# Nanobody design against a class III aminotransferase-fold enzyme

The target is a pyridoxal phosphate-dependent enzyme of the class III aminotransferase fold, from Hyphomicrobiales; the sequence may cover just one domain. The site is mostly helical. One stretch presents a row of aspartates beside a histidine, and another carries arginines and a lysine.

Target: MKSLEKLFSRRLLAIAQKHPSVQRVAGQGLHWTVELHGPDWRSWRADTTEDPIASRVATRALEAGAVIGTSGEQVSLFLAPPLVISDREADQLLDALDHGLDIADEEHR

Starting nanobody: QVQLVESGGGLVQAEGSLRLSCLVSGDIFDDYSLGWYRQAPGKQREFVARIYNTGTIFYADSVRGRFTISKDNSKKTLYLQMGSLQPEDTAVYYCRLSERRLYWGQGTQVTVSS

Here is the predicted structure of the unmutated complex.
């Protein structure tokens, strides 16, 4: 329990430091939010045929086998893995998140 | 301080194969990923393949099934085995290490002729 929280906090803090599109990470236990920032992505319904940035990140992670939620405003990612997740499964989830954030990094100006 | 040096690029005919190498020098202290990116003339740099220290592997859809990423920890070397090469694979290929920060290699040219 405490070792999984340490794994998530360590990995997510490192992810926040290296991904310029990550504004902040907040959470405790196994419940975490990753807030993104960048130009124009909060207004995804106005003038674009592109899915919102958070949805695109979540889609990329899902293609890698990880399920990550998005906020209603589509600028935050939500991690709520099951309590019985193994350390290896947690690392795979976080690897998929890191991989999916490449979309947001490419669009960060 | 980390340095990445790519090698193995060159000219190859369509349907040919090529293996790229990336020598990683320096110490790695935290969780990391190693990856290949490419940039064709007039295009943005794009993701090709990535391998994490955990063994997790990802491929771009355009190369899945044709390219294989691997690493040899004892030789501190990342590999990209490229098969069934097509002219659209022509690009400068870059090795990238993602750890506490991003490190990029200088790139190696791959040219696929028809």
């Amino acid at each position: 329990m405490k070792s999984l929280e340490k794994l998530f906090s360590r990995r997510l803090l490192a992810i926040a430091q290296k991904h310029p599109s990550v504004q902040r990470v907040a959470g405790q236990g196994l419940h975490w939010t990753v807030e993104l920032h960048g130009p124009d992505w909060r207004s995804w319904r106005a003038d674009t045929t592109e899915d919102p940035i958070a949805s695109r990140v979540a889609t990329r992670a899902l293609e890698a086998g990880a399920v990550i939620g998005t906020s209603g405003e589509q600028v935050s990612l939500f991690l709520a893995p099951p309590l019985v997740i193994s350390d290896r499964e947690a690392d795979q989830l976080l690897d998929a998140l890191d991989h999916g954030l490449d979309i947001a990094d490419e669009e960060h100006r | 301080q980390v340095q990445l040096v790519e090698s193995g690029g060159g000219l190859v005919q369509a349907e040919g194969s090529l293996r790229l190498s990336c020598l990683v020098s320096g110490d790695i202290f935290d969780d990391y990923s190693l990856g290949w990116y490419r940039q064709a003339p007039g295009k943005q740099r794009e993701f090709v393949a990535r391998i994490y220290n955990t063994g997790t592997i990802f491929y771009a859809d355009s190369v899945r099934g044709r390219f294989t990423i691997s690493k040899d920890n004892s030789k501190k070397t990342l590999y990209l085995q490229m098969g069934s090469l097509q002219p659209e694979d022509t690009a400068v290929y870059y090795c990238r290490l993602s750890e506490r920060r991003l490190y990029w290699g200088q790139g190696t040219q791959v040219t696929v002729s028809s």

Residues are numbered sequentially along each chain, not by an antibody scheme. All structures and shifts in binding described here are computed, not measured. Each variant is built on the incumbent, the best design so far, and compared with it. Every change is in the binder, and target residues are labelled as such.

## 1. Y52L, T56N, F58Y and R96K

In CDR2, Y52 packs and hydrogen-bonds along target D95, D98 and H99, T56 bonds to target D95, and F58 covers target A64, D95, A96 and H99. R96 in CDR3 grazes target D102. Were the binder to take on these changes, the predicted result would be a large loss of binding.

K96 gains a salt bridge to target D102, but L52 merely packs on target D95, and Y58 covers less surface. Thinner CDR2 contact probably outweighs the gain.

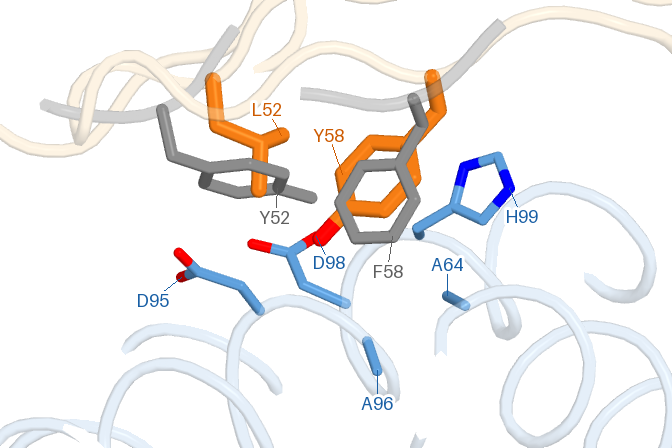
F58Y and Y52L near target A64, D95, D98 and H99, with old side chains gray, new ones orange and target residues blue. Here and below, any dashes link polar atoms that lie close in one sampled model; the text goes by what most predictions agree on, which may be fewer bonds.

## 2. D31Q, Y52R, S98Y and R100W

D31 in CDR1 pairs with target R10, Y52 lies along the aspartate helix, and S98 bonds to target K18, which R100 only brushes. For this variant, we'd expect binding to be far weaker than the incumbent's.

No reliable placement emerges. Arginine might seem suited to aspartates, but it may be a poor substitute for the flat ring at 52.

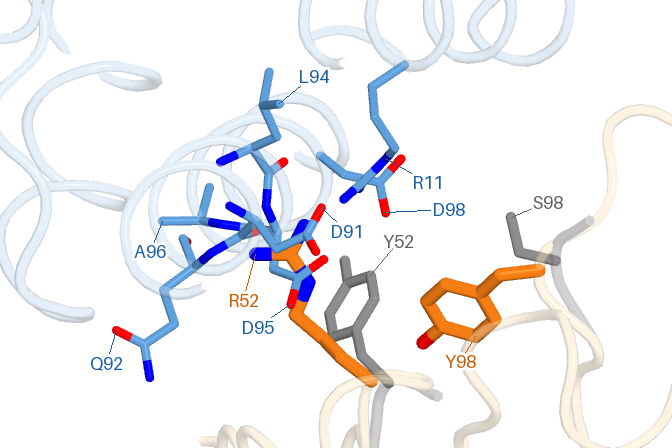
Y52R and S98Y overlaid on the incumbent's pose, near target R11, D95 and D98.

## 3. Y52V and F58L

Both original rings rest on target D95 and H99. With these two changes, affinity will probably fall sharply.

The model cannot settle on a complex. Both replacements are hydrophobic but smaller, suggesting that shape and reach matter here.

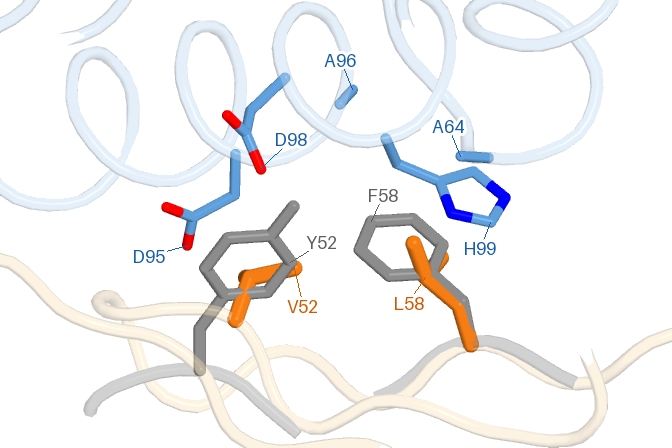
F58L and Y52V overlaid on the incumbent's pose, near target A64, D95 and H99.

## 4. D31S, Y52R, F58S and E99D

These replace D31's salt bridge to target R10, both rings over target D95, and E99, which skims target K18. Following the changes, the modelled complex is much less stable.

Its arrangement is uncertain. Losing two packing surfaces and a charge pair together is a plausible cause.

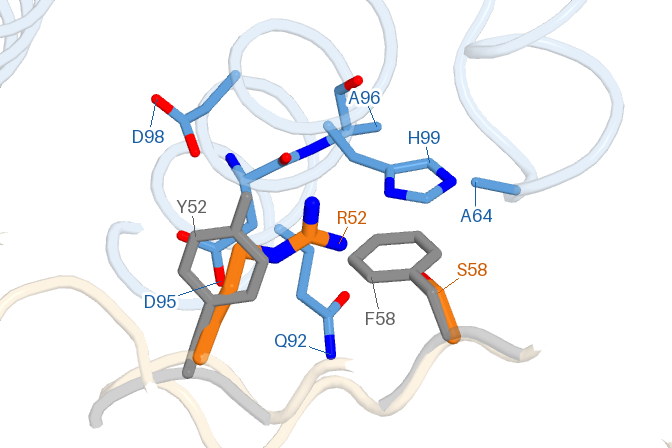
Y52R and F58S overlaid on the incumbent's pose, near target A64, D95, D98 and H99.

## 5. Y52F, S98H and R100L

Y52 hydrogen-bonds to the aspartate helix, while S98 and R100 face target K18. Were the binder to adopt this trio, it would be expected to lose binding.

F52 still packs on target D95 and D98 but forms no hydrogen bonds, and H98 bonds to target D102. Binder D31 loses its salt bridge, and R50 comes near the like-charged target K18. Any of these could contribute.

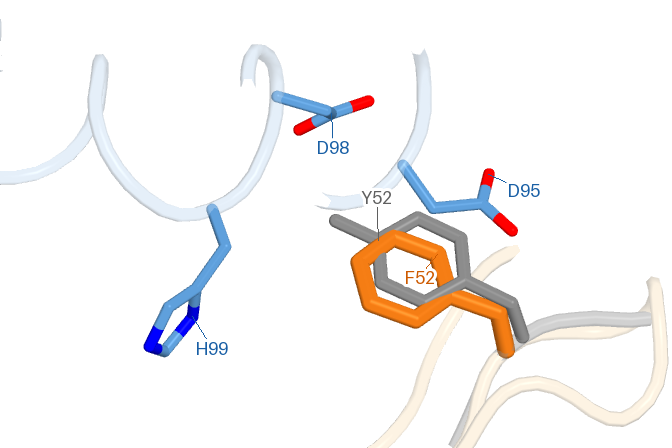
Y52F beside target D95, D98 and H99.

## 6. S33T and Y52E

S33 in CDR1 lies at the edge of target D98, against which Y52 packs. For this pair, we'd expect much weaker binding than the incumbent's.

The prediction offers no trustworthy pose. Glutamate would put a negative charge among target aspartates, so repulsion is likely.

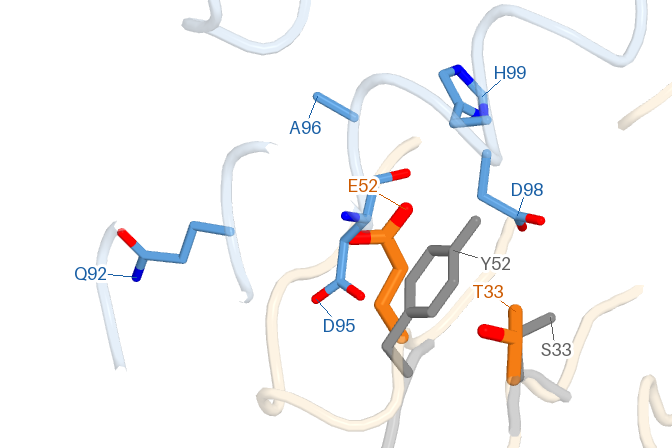
Y52E and S33T overlaid on the incumbent's pose, near target D95, D98 and H99.

## 7. Y52I and R100L

Y52 spans target D95 and D98, whereas R100 hardly reaches target K18. With these changes, affinity will probably drop steeply.

The binder finds no clear position. Variant 5 kept a pose with L100, which points to the lost ring as the likelier problem.

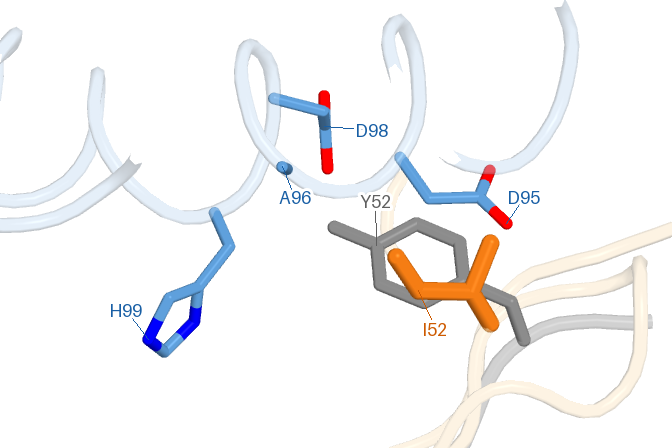
Y52I overlaid on the incumbent's pose, near target D95, D98 and H99.

## 8. R50E, Y52F and S98I

R50 in CDR2 forms a salt bridge with target D102 and bonds to target H99. Y52 lies on the same helix, and S98 bonds to target K18. Following these changes, the complex is predicted to be far less stable.

Docking is unresolved. F52 held a pose in variant 5, so suspicion falls on reversing the charge beside target D102.

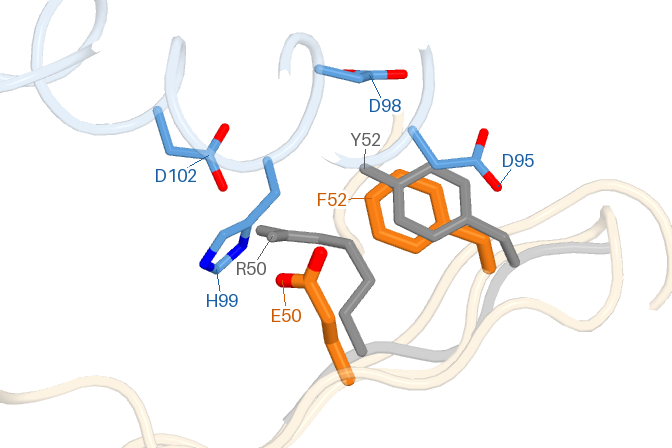
Y52F and R50E near target D95, D98, H99 and D102.

## 9. S33R and S98D

Binder S33 makes marginal contact with target D98, and binder S98 bonds to target K18. Were the binder to take on both changes, the predicted result would be improved binding.

R33 forms salt bridges with target D98 and D102, despite nearing target K18. The binder's new D98 makes no lasting contact, and its Y37 loses a bond to target D102. Added charge pairing probably explains the gain, and this variant becomes the incumbent.

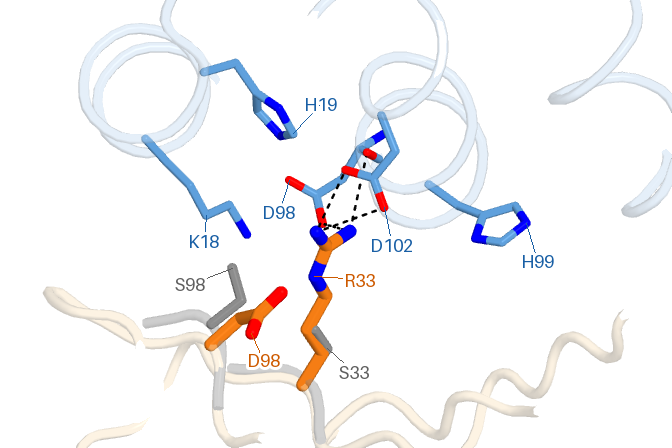
S33R and S98D near target K18, D98 and D102.

## 10. D31Y, R50W, F58Y and E99D

D31 and R50 pair with target R10 and D102, respectively. F58 covers the patch around target A64, and E99 brushes target K18. For this variant, we'd expect binding far below the incumbent's.

Y31 packs on target R11, W50 hydrogen-bonds to target D102, and Y58 bonds to the backbone of target A96. These neutral contacts apparently cannot replace two salt bridges.

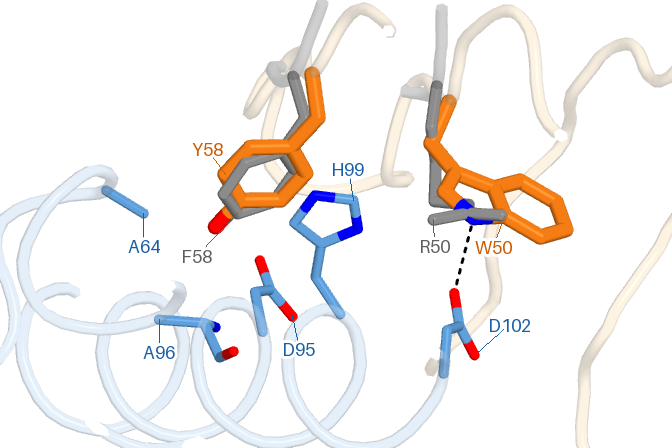
F58Y and R50W near target A64, A96, H99 and D102.

## 11. Y52F, F58I, D98H and E99Q

Y52 and F58 both lie over target D95 and H99. Binder D98 has no steady partner, and E99 grazes target K18. With these four changes, affinity will probably increase.

H98 packs on target K18 and bonds to its backbone. F52 keeps packing on target D95 and D98, I58 covers target A64 and H99, and binder D31 adds contacts with target R11 and A14. The new CDR3 contact may help, but F52 and H98 also appeared in the weaker variant 5, so context seems to matter. All four changes are carried forward.

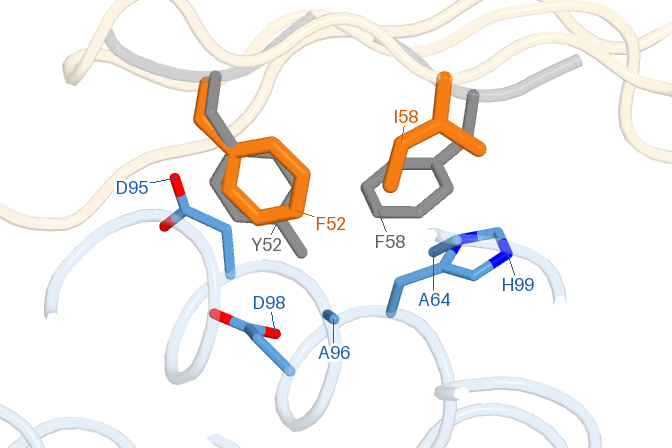
Y52F and F58I near target A64, D95, D98 and H99.

## 12. R33Y, R50L and I58V

Both arginines pair with target D102, R33 also with target D98, and I58 rests on target A64 and H99. Following these changes, the computed complex is much less stable.

No convincing pose remains, probably because both positive charges facing the acidic patch are gone.

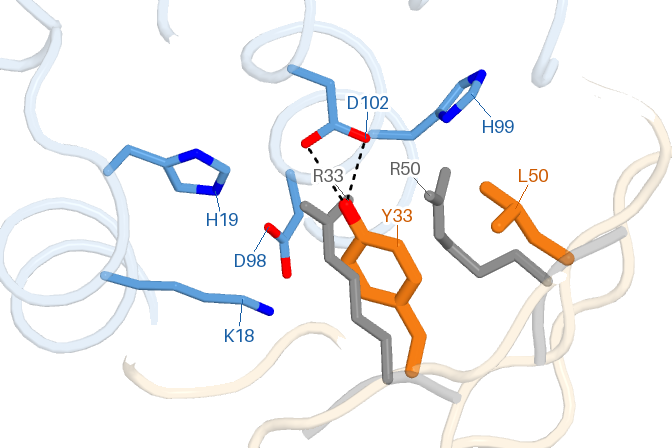
R33Y and R50L near target D98, H99 and D102.

## 13. T56N and I58L

T56 bonds to target R88 and D95 and packs on the latter, while I58 touches target A64 and H99. Were the binder to adopt this pair, we'd predict a large loss of binding.

N56 keeps only the bond to target D95, L58 retains its predecessor's partners, and binder F52 slips off target D98. Even conservative changes seem able to disturb this loop's fit.

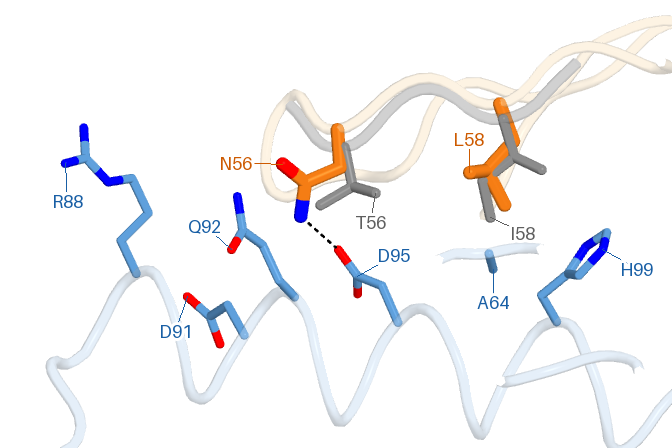
T56N and I58L near target A64, R88, D95 and H99.

## 14. R33Y, F52I and I58L

R33 and F52 meet target D98, and I58 meets target A64 and H99. For this variant, we'd expect far weaker binding than the incumbent's.

The complex is poorly defined. As in variant 7, isoleucine may be unable to stand in for the ring, though salt bridges are removed too.

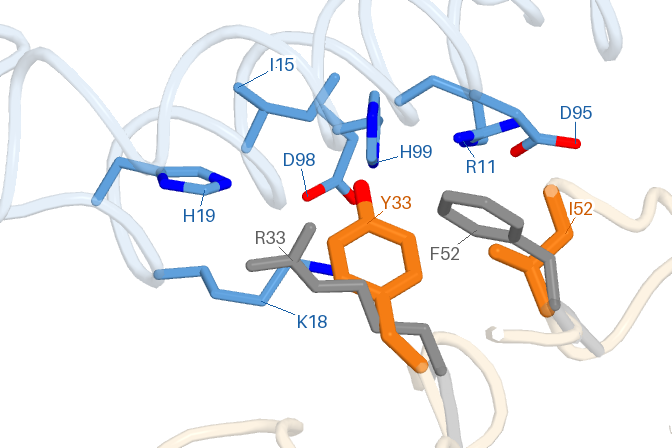
R33Y and F52I overlaid on the incumbent's pose, near target K18, D95 and D98.

## 15. R33W, R50L, T54I and T56N

The arginines engage target D102, while both threonines bond to target R88 and D95. With these changes, affinity will probably decrease greatly.

The model gives no dependable arrangement. Removing polar partners at both ends of the helix could account for that.

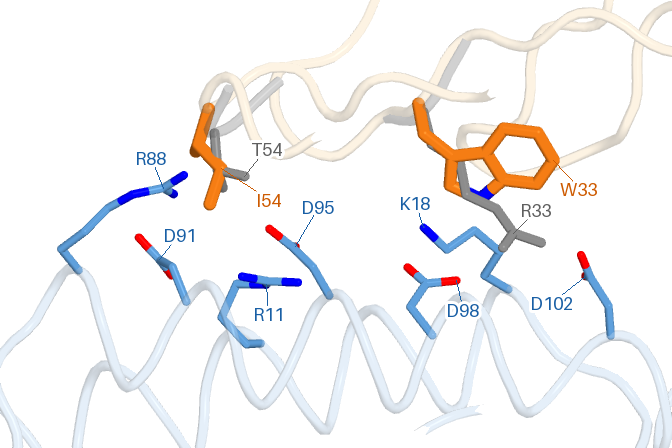
R33W and T54I overlaid on the incumbent's pose, near target R88, D95, D98 and D102.

## 16. F29D, R33S and R100L

F29 in CDR1 has no steady contact. R33 pairs with target D98 and D102 but lies near target K18, which R100 skims. Following these changes, the complex is predicted to be more stable.

Neither D29 nor S33 holds a target contact, and binder D31 loses those it gained in variant 11. However, L100 packs on target Q17, and binder R50 now pairs with target D98 as well as D102. R50 may make R33 redundant, and removing positive charge near target K18 may ease repulsion. This variant becomes the incumbent.

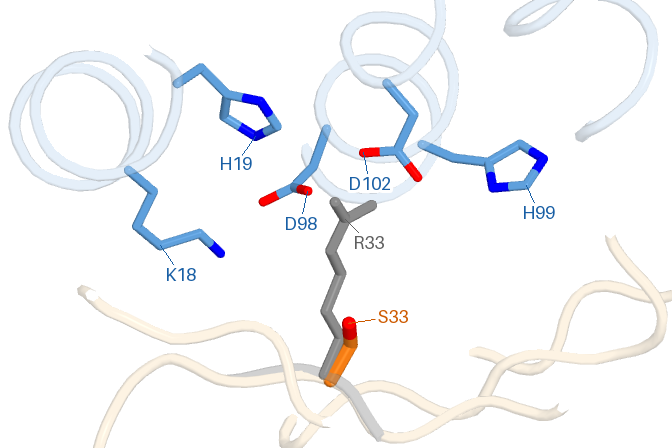
R33S near target K18, D98 and D102.

## 17. F52H and T54Y

F52 packs on target D95 and D98, and T54 fits against target R88, D91 and D95. Were the binder to take on both changes, the expected result would be a severe loss of binding.

Its placement becomes uncertain. Tyrosine may crowd the threonine's space, and histidine offers a smaller, more polar ring.

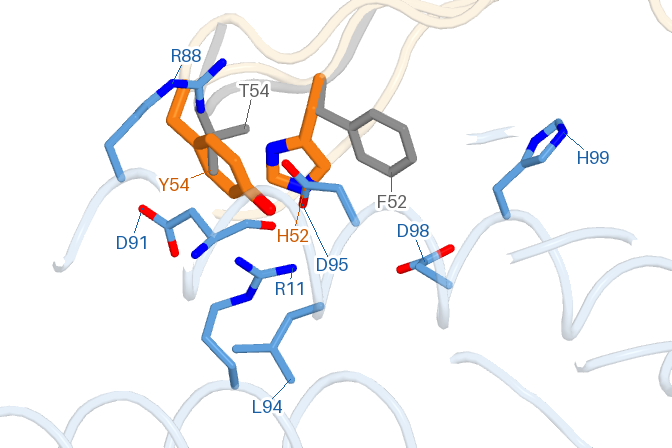
T54Y and F52H overlaid on the incumbent's pose, near target R88, D91, D95 and D98.

## 18. R50Q and I58Q

R50 bridges target D98 and D102, and I58 packs on target A64 and H99. For this pair, we'd expect binding much weaker than the incumbent's.

No well-supported pose appears. Glutamine can hydrogen-bond, but presumably supplies neither the charge nor the nonpolar surface it replaces.

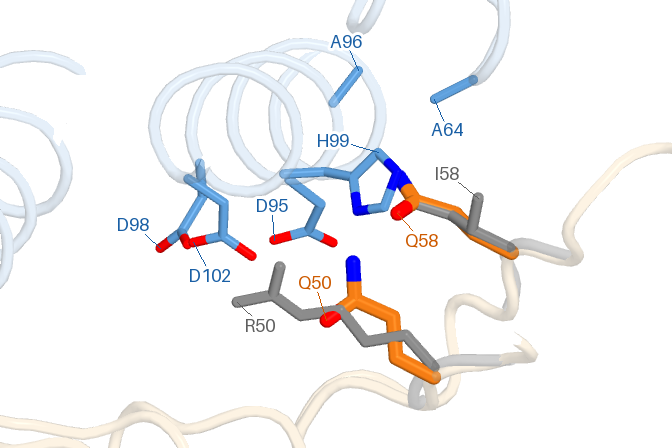
I58Q and R50Q overlaid on the incumbent's pose, near target A64, D98, H99 and D102.

## 19. G55P and T56A

G55 just reaches target R88, and T56 bonds to target R88 and D95. With these changes, affinity will probably decrease.

A56 still packs on target D95 but loses both bonds, and P55 has no lasting contact. Binder T54 also loses its backbone bond to target R88, perhaps because proline reshapes the turn.

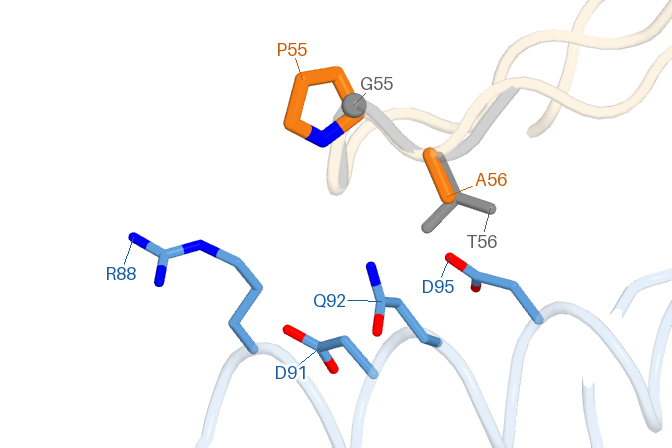
T56A and G55P near target R88, D91 and D95.

## 20. What the target wants

The best design is variant 16, with a confidently modelled interface and predicted binding far stronger than the start's. It carries F29D, Y52F, F58I, S98H, E99Q and R100L, with serine restored at 33.

Final nanobody: QVQLVESGGGLVQAEGSLRLSCLVSGDIDDDYSLGWYRQAPGKQREFVARIFNTGTIIYADSVRGRFTISKDNSKKTLYLQMGSLQPEDTAVYYCRLHQLRLYWGQGTQVTVSS

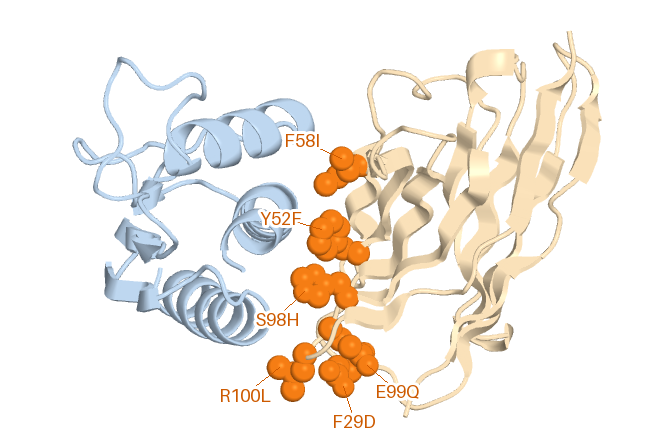
The final complex, with the target pale blue, the binder pale orange and side chains that differ from the start as orange spheres.

Every variant combines changes, so preferences at single positions are inferences. The predictions favor an interface centred on CDR2. Arginine at 50 pairs with target D98 and D102, and phenylalanine or tyrosine at 52 lies over target D95 and D98. Threonines at 54 and 56 engage target R88 and D95. Isoleucine or phenylalanine at 58 covers target A64 and H99, with framework F47 also packing on that histidine.

Around this core, the favored design pairs binder D31 with target R10 and binder R96 with target D102. Histidine at 98 meets target K18 and H19, and leucine at 100 meets target Q17. Position 33 accepts serine or arginine, depending on its neighbours.

The predictions argue against removing the positive charge at 50, putting aliphatic or charged residues at 52, replacing the threonines, or assuming that any hydrophobic residue will fit at 58.